Engineer: What stands out at this site on the DUF2283 domain-containing protein from Psychromonas?

Analyst: A loop tyrosine, surrounded by side chains of the starting nanobody. All structures and outcomes here come from computation, with nothing measured experimentally.

Engineer: The target sequence is MKKVSFINIEDEGIDLILSFAVYDSEPSAIESLILMRTPRYELLLDDHERGVAVSFKNHEQSSLLKSVVLGTDIVEIFNQENKYILDMRHVDKDELNELEKILKKMNFDNRFTIVRPS
The starting nanobody, our initial template, is QVQLQESGGGLVQPGGSLRLSCSASGSLGSNWVMGWYRQALGKQRELVANILSSGSTRYIDSVKGRFTISRDNAKNMVYLQMNSLKPEDTAVYFCNAHAIRLSPSDEDRDYWGQGTQVTVSS

Here is the predicted structure of the unmutated complex.
């Protein structure tokens, strides 16, 4: 499980970018889990390539976002190959609300599932 | 860093044709959308056409059938062939390059040319 220090949201331009700043086990290292999409240009892509690109540690995307589980303290990010379990206890509630808003913007064509545990 | 330079603008009569060219200095990969935007006096900048390195294209409805975008990946060139020009096509035309689905460094993801004027009048 990765501890999230903060999130960053870029949604005022044509790009939608959601970044999670995670603690590394090594001192002073901060790693990024990044979800991104550019809706304006999605129709240029083949249908199977459309969706939210997931990147960890600035590596090339391995596959597209499959689902997000939105818990109050825990967020889980699934792509085809990986599951990221994120401890959100240090993230402000206002930022958590903005997290949901950007995910809904990214999901305008239902390319991934948003799950809310009860 | 990418620098974009447009050429080919000018004055033309209604029904005439122009070909715009955009040269890119710098390295552009497969995840770069290139295209043309235009801005008429007193209007917001609007998309005209865009193209991926794959050759996939999109056009706004008002130019479909009249304008053709093409790309020479080896020369880093993008072209806009504009046929059957109308007075409402009068605008400054801007070349644009925008990165998609890249998660690299701090480098910019959006580049614009300085624009070239196209005027369609009798």
């Amino acid at each position: 499980m990765k501890k999230v220090s903060f999130i960053n949201i870029e949604d005022e331009g044509i790009d939608l970018i959601l970044s999670f700043a995670v603690y590394d086990s090594e001192p002073s290292a901060i790693e990024s889990l990044i979800l991104m999409r550019t809706p304006r240009y999605e129709l240029l892509l083949d249908d199977h390539e459309r969706g939210v690109a997931v990147s960890f540690k600035n590596h090339e995307q391995s596959s597209l976002l499959k689902s997000v589980v939105l818990g109050t303290d825990i967020v889980e990010i699934f792509n085809q190959e990986n599951k990221y379990i994120l401890d959100m206890r240090h993230v402000d509630k206002d930022e958590l609300n903005e997290l949901e808003k950007i995910l809904k913007k990214m999901n305008f064509d239902n390319r991934f599932t948003i799950v809310r545990p009860s | 860093q990418v620098q974009l330079q447009e050429s080919g603008g000018g004055l033309v009569q209604p029904g005439g044709s122009l070909r715009l060219s955009c040269s890119a200095s710098g390295s552009l990969g497969s995840n770069w959308v290139m295209g043309w935007y235009r801005q008429a006096l007193g209007k917001q900048r609007e998309l005209v056409a865009n193209i991926l390195s794959s050759g996939s294209t999109r056009y706004i409805d008002s130019v479909k059938g009249r304008f053709t975008i093409s790309r020479d990946n080896a020369k880093n060139m993008v072209y806009l062939q504009m046929n059957s020009l109308k007075p409402e096509d009068t605008a400054v035309y801007f070349c644009n390059a925008h990165a998609i689905r890249l998660s690299p460094s701090d480098e910019d993801r959006d580049y614009w040319g300085q624009g070239t004027q196209v005027t369609v009048s009798s």

Analyst: Numbering runs sequentially along each chain, making that tyrosine target Y41. Changes are always in the binder.

Engineer: Take L to D at position 52, S to G at 56 and S to P at 103. The first two lie against target L44, and S56 hydrogen-bonds to its backbone. S103 bonds to target S55.

Analyst: Predicted affinity falls sharply. P103 meets target M36 and N58, but both hydrogen bonds go, and D52 and G56 only graze L44. Uncovering that leucine probably hurts.

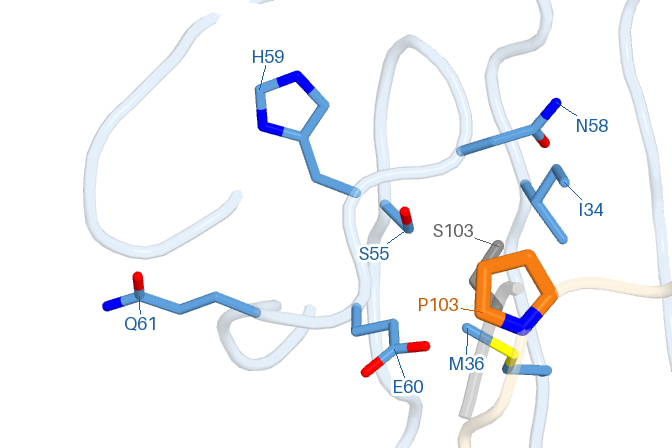
S to P at position 103 near target M36, S55 and N58, with old side chains gray, new orange and target residues blue. Throughout, dashed lines are the polar contacts of just the one model drawn; some don't hold up in repeat predictions, and the text doesn't count them.

Engineer: What about R to M at position 58 and R to H at 109? R58 contacts target L43 and L44, close to the like-charged target R50. R109 forms a salt bridge with target D15.

Analyst: The modelled interaction gets much weaker, with no reliable pose. Losing the salt bridge may contribute.

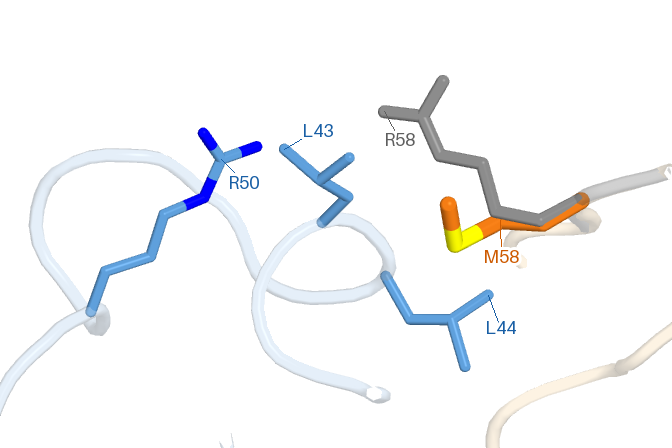
R to M at position 58, overlaid on the template pose, with target L43, L44 and R50.

Engineer: In CDR3, take R to I at position 101, L to F at 102 and R to D at 109. The originals respectively touch target A53, brush M36 and pair with D15.

Analyst: This variant scores far below the template and cannot be placed confidently. An aspartate facing D15 would plausibly repel it.

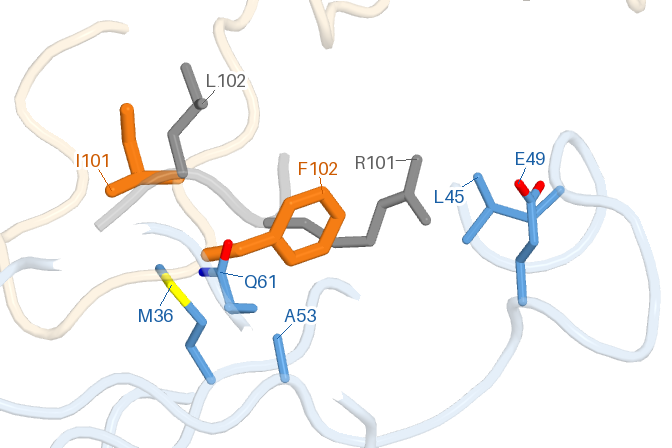
R to I at position 101 and L to F at 102, overlaid near target M36 and A53.

Engineer: And H to F at position 98 with A to K at 99? H98 touches target I14 and Y41 and hydrogen-bonds to D15, which A99 skims.

Analyst: It is expected to be a much weaker binder, and its placement is uncertain. Phenylalanine keeps a ring but cannot make that hydrogen bond.

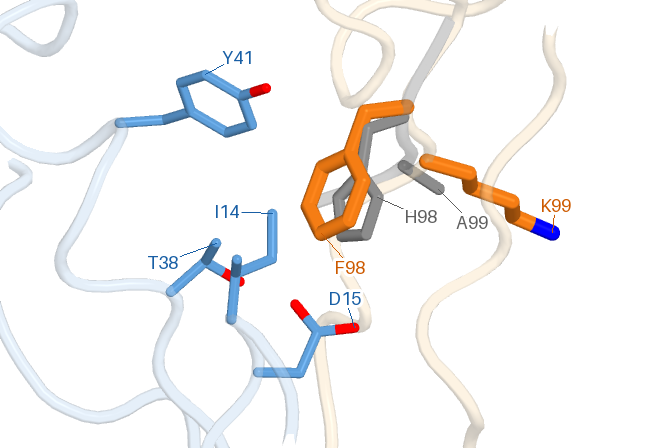
H to F at position 98 and A to K at 99, overlaid near target D15 and Y41.

Engineer: Consider I to R at position 100, R to E at 101 and S to Q at 103. I100 rests on target T38 and Y41, R101 on A53, and S103 bonds to S55.

Analyst: Predicted affinity falls. R100 gains a salt bridge to target E42 and E101 bonds to S62, but the pose moves. Q103 has no steady partner, and binder V33, Y37 and N50 lose contacts with target L44 or Y41, which may outweigh the gains.

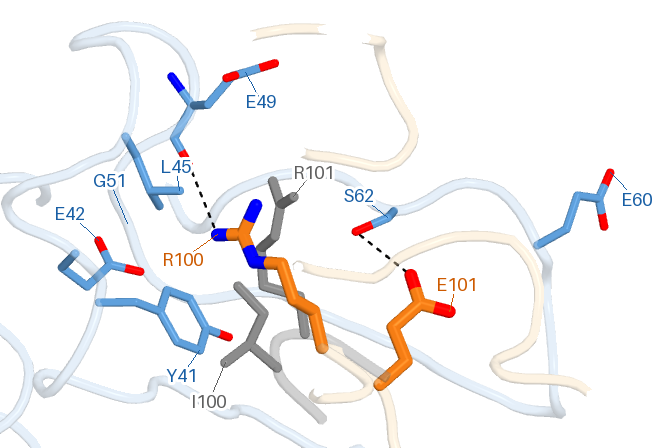
I to R at position 100 and R to E at 101, with target Y41, E42 and S62.

Engineer: How about S to T at position 56, which bonds to target L44, and R to H at 101, against target A53?

Analyst: The pair is predicted to destabilize the complex greatly. No dependable pose emerges, so contacts cannot explain why.

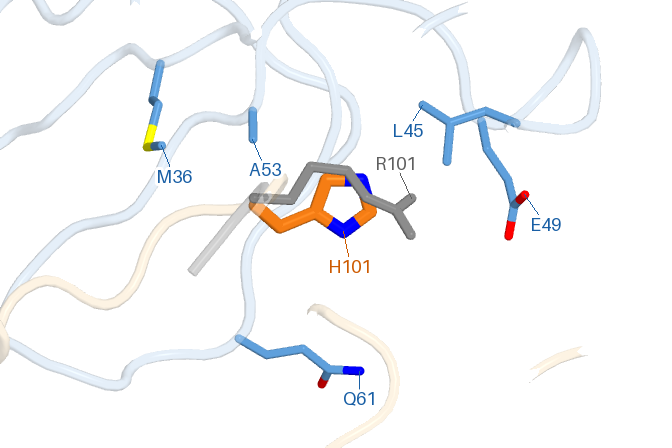
R to H at position 101, near target E49 and A53.

Engineer: Take R to L at position 58, S to N at 103 and P to A at 104. R58 bonds to the target's L43 backbone, S103 to S55, and P104 has no regular partner.

Analyst: It scores about level with the template, which stays. L58 still covers target L43 and L44, and binder L102 now lies against target M36, perhaps offsetting the lost hydrogen bonds.

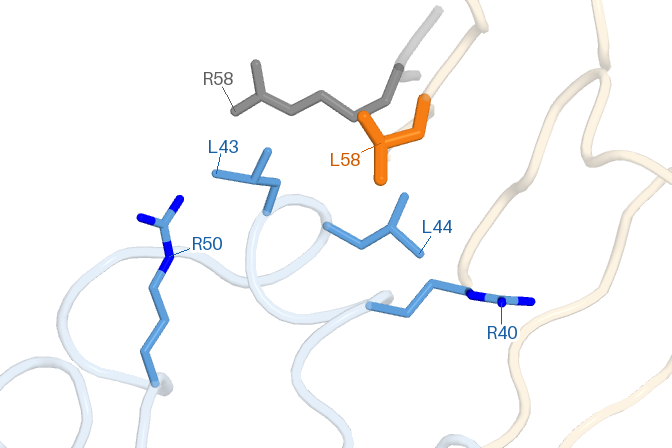
R to L at position 58, with target L43, L44 and R50.

Engineer: What of H to L at position 98 and R to Y at 109, where both originals engage target D15?

Analyst: The modelled interaction gets far weaker, leaving no trustworthy pose. I suspect D15 is left short of suitable partners.

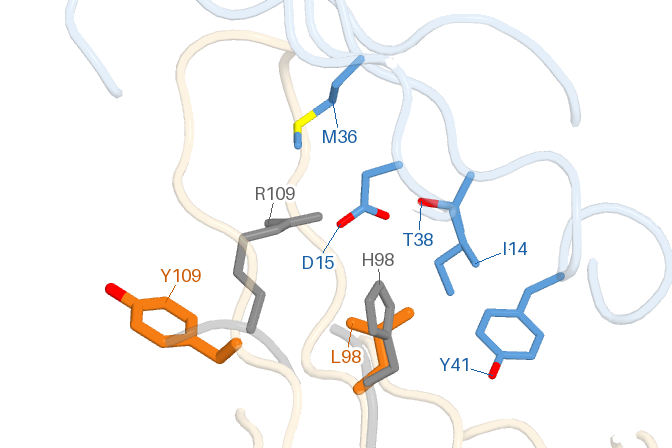
H to L at position 98 and R to Y at 109, overlaid near target I14 and D15.

Engineer: Suppose R to Y at position 109 comes with S to N at 103, replacing the partners of target D15 and S55.

Analyst: Predicted affinity drops steeply, and the pose is unresolved. N103 appeared in the level-scoring variant, so suspicion leans toward the tyrosine, without proof.

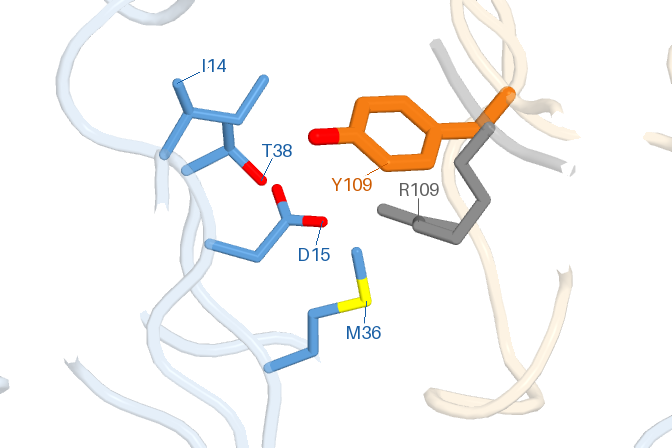
R to Y at position 109, near target I14 and D15.

Engineer: Now S to V at position 56, H to Q at 98 and S to N at 103. The originals hydrogen-bond to target L44, D15 and S55.

Analyst: That scores far below the template, with no convincing placement. Disturbing several polar anchors together may be too much.

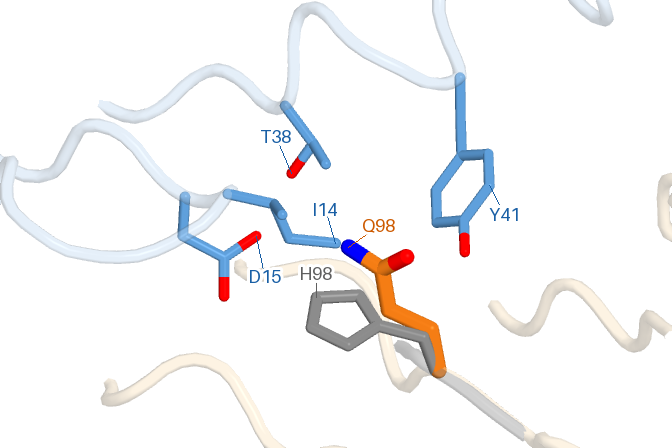
H to Q at position 98, overlaid near target D15 and Y41.

Engineer: And R to W at position 58, on target L43 and L44, with N to L at 96, which grazes target Y41?

Analyst: A much weaker binder is expected. The pose shifts, W58 hardly reaches L44, and L96 still only grazes Y41. Tryptophan may be too bulky here.

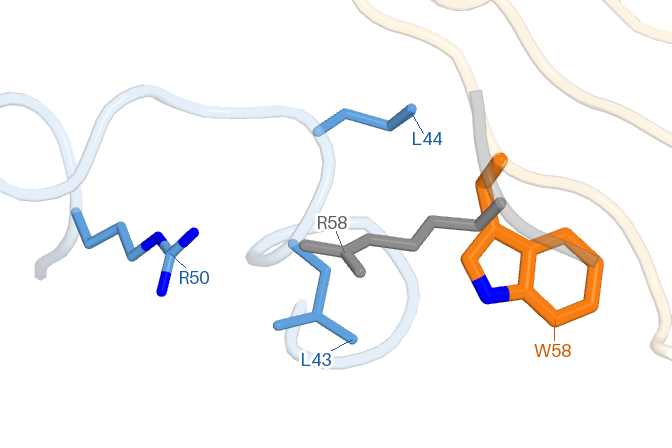
R to W at position 58, with target L43, L44 and R50.

Engineer: Take V to L at position 33, N to I at 50 and I to T at 100. All contact target Y41, the first two also L44, and I100 also T38.

Analyst: They are predicted to destabilize the complex severely, and the pose is doubtful. The fit around Y41 may depend on shape as well as hydrophobicity.

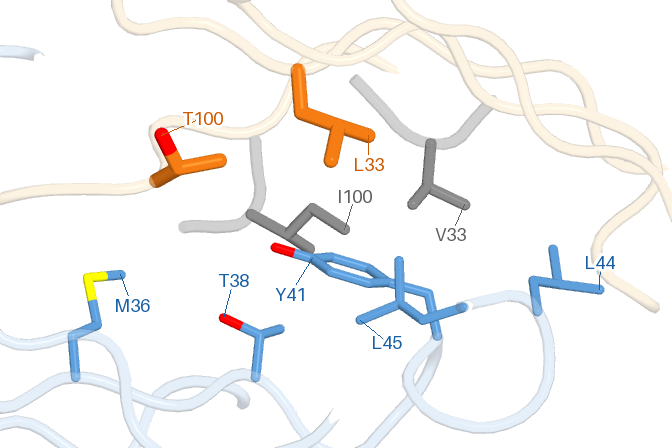
V to L at position 33 and I to T at 100, with target T38, Y41 and L44.

Engineer: What about V to Y at position 33 and L to F at 52? Both sit on target L44, and V33 also on Y41.

Analyst: Predicted affinity falls a long way, without a credible pose. The rings could crowd an already filled space.

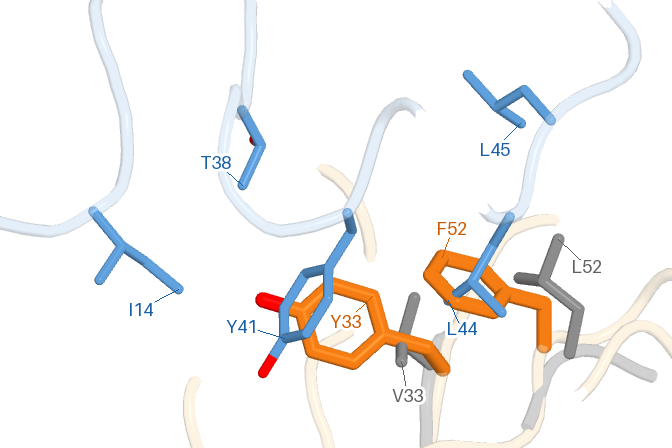
V to Y at position 33 and L to F at 52, overlaid near target Y41 and L44.

Engineer: Consider R to L at position 58, against target L43 and L44, plus A to F at 99, barely reaching target D15.

Analyst: The variant scores well below the template and has no settled pose. Phenylalanine might not fit, though L58 also lacks the CDR3 changes that accompanied it earlier.

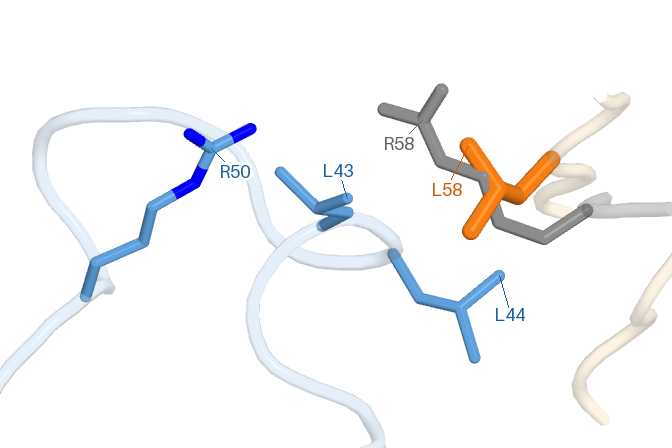
R to L at position 58, beside target L43 and L44.

Engineer: Then N to G at position 50 and L to F at 52? Both touch target L44, and N50 also Y41.

Analyst: The modelled interaction gets much weaker, and placement is unreliable. Glycine may leave a gap that the ring cannot fill.

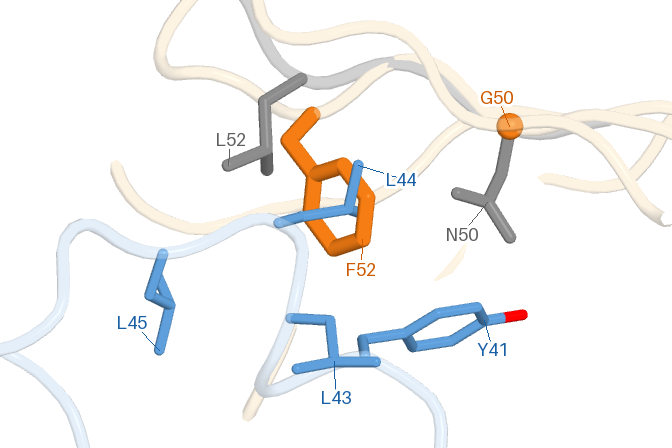
N to G at position 50 and L to F at 52, overlaid near target Y41 and L44.

Engineer: How about S to V at position 103 and R to G at 109, the partners of target S55 and D15?

Analyst: This is expected to be a far weaker binder, with no clear pose. Neither new side chain can hydrogen-bond, a plausible cause.

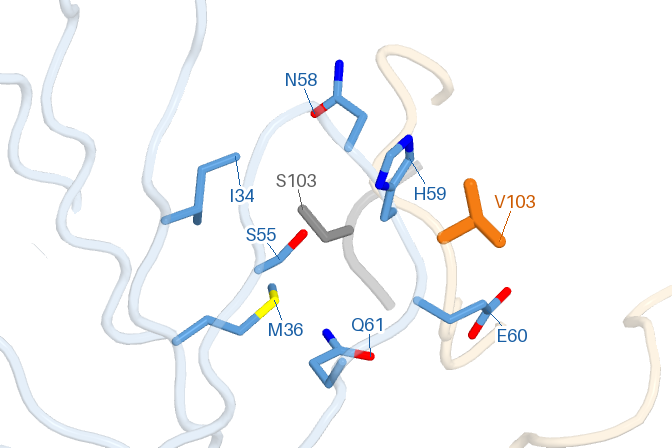
S to V at position 103, overlaid near target S55 and N58.

Engineer: Take R to M at position 58, P to G at 104 and R to H at 109. R58 contacts target L43 and L44, P104 nothing steadily, and R109 pairs with D15.

Analyst: Predicted affinity rises, and this becomes the template. M58 lies on target Y41 and L44, and H109 hydrogen-bonds to D15. G104 only brushes target N58, but binder L102 now rests on M36 and bonds through its backbone to S55. The other two changes scored far lower without glycine, so it makes the difference in this combination, probably by letting CDR3 settle.

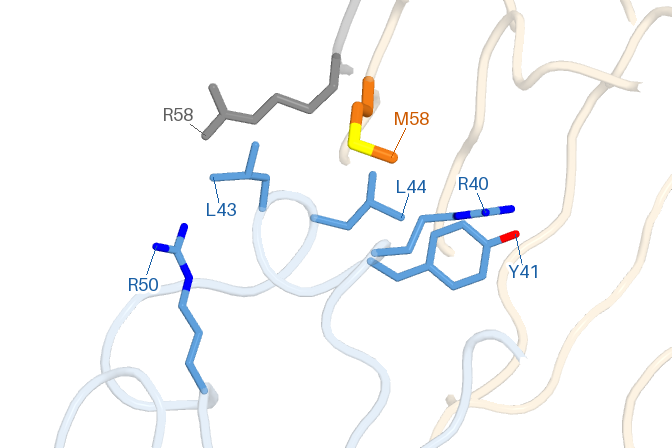
R to M at position 58, with target Y41, L44 and R50.

Engineer: On that template, what about N to Y at position 31, which has no steady contact, and S to N at 56, bonded to the target's L44 backbone?

Analyst: The modelled interaction gets stronger, so both carry forward. Y31 in CDR1 lies against target L45 and E49 and hydrogen-bonds to E49. N56 keeps the backbone bond and adds one to target D46, while framework L47 meets target R40. Longer side chains seem to reach unused surface, though neither change is isolated.

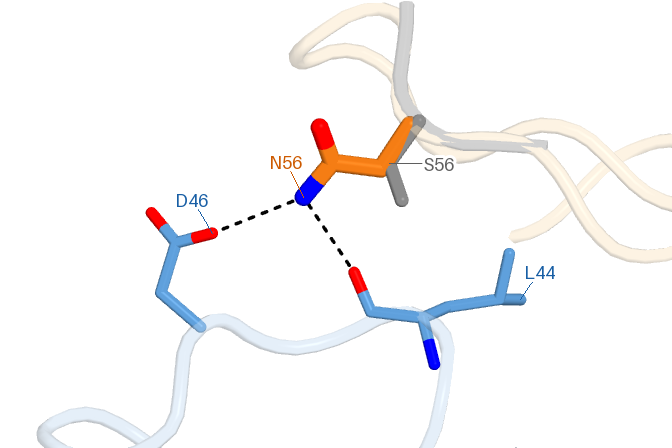
S to N at position 56, with target L44 and D46.

Engineer: Which design is best overall?

Analyst: That one, combining Y31, N56, M58, G104 and H109. It scores far above the start, with a confidently predicted interface. Its sequence is QVQLQESGGGLVQPGGSLRLSCSASGSLGSYWVMGWYRQALGKQRELVANILSSGNTMYIDSVKGRFTISRDNAKNMVYLQMNSLKPEDTAVYFCNAHAIRLSGSDEDHDYWGQGTQVTVSS

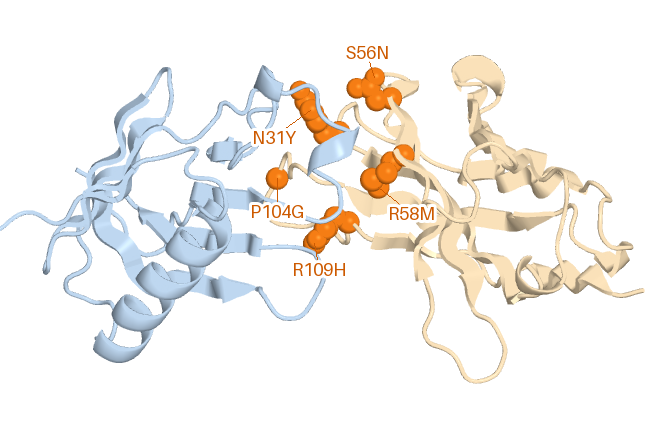
The final complex, target pale blue and binder pale orange, with changed side chains as orange spheres.

Engineer: So what does this target want?

Analyst: The predictions favor close packing around target Y41 and L44, from modest nonpolar side chains at binder positions 33, 52, 58 and 100, alongside N50. They also favor hydrogen-bonding partners: histidines at 98 and 109 for target D15, framework Y37 for R40 and Y41, N56 for D46 and the L44 backbone, and Y31 for E49. In CDR3, R101 reaches target E49 and S62, and glycine at 104 appears to help L102 onto M36.

They disfavor large rings at 33, 52 or 58, uncovering L44 and stripping D15 of its partners. Those warnings come from combined changes, so they are less certain for any single position.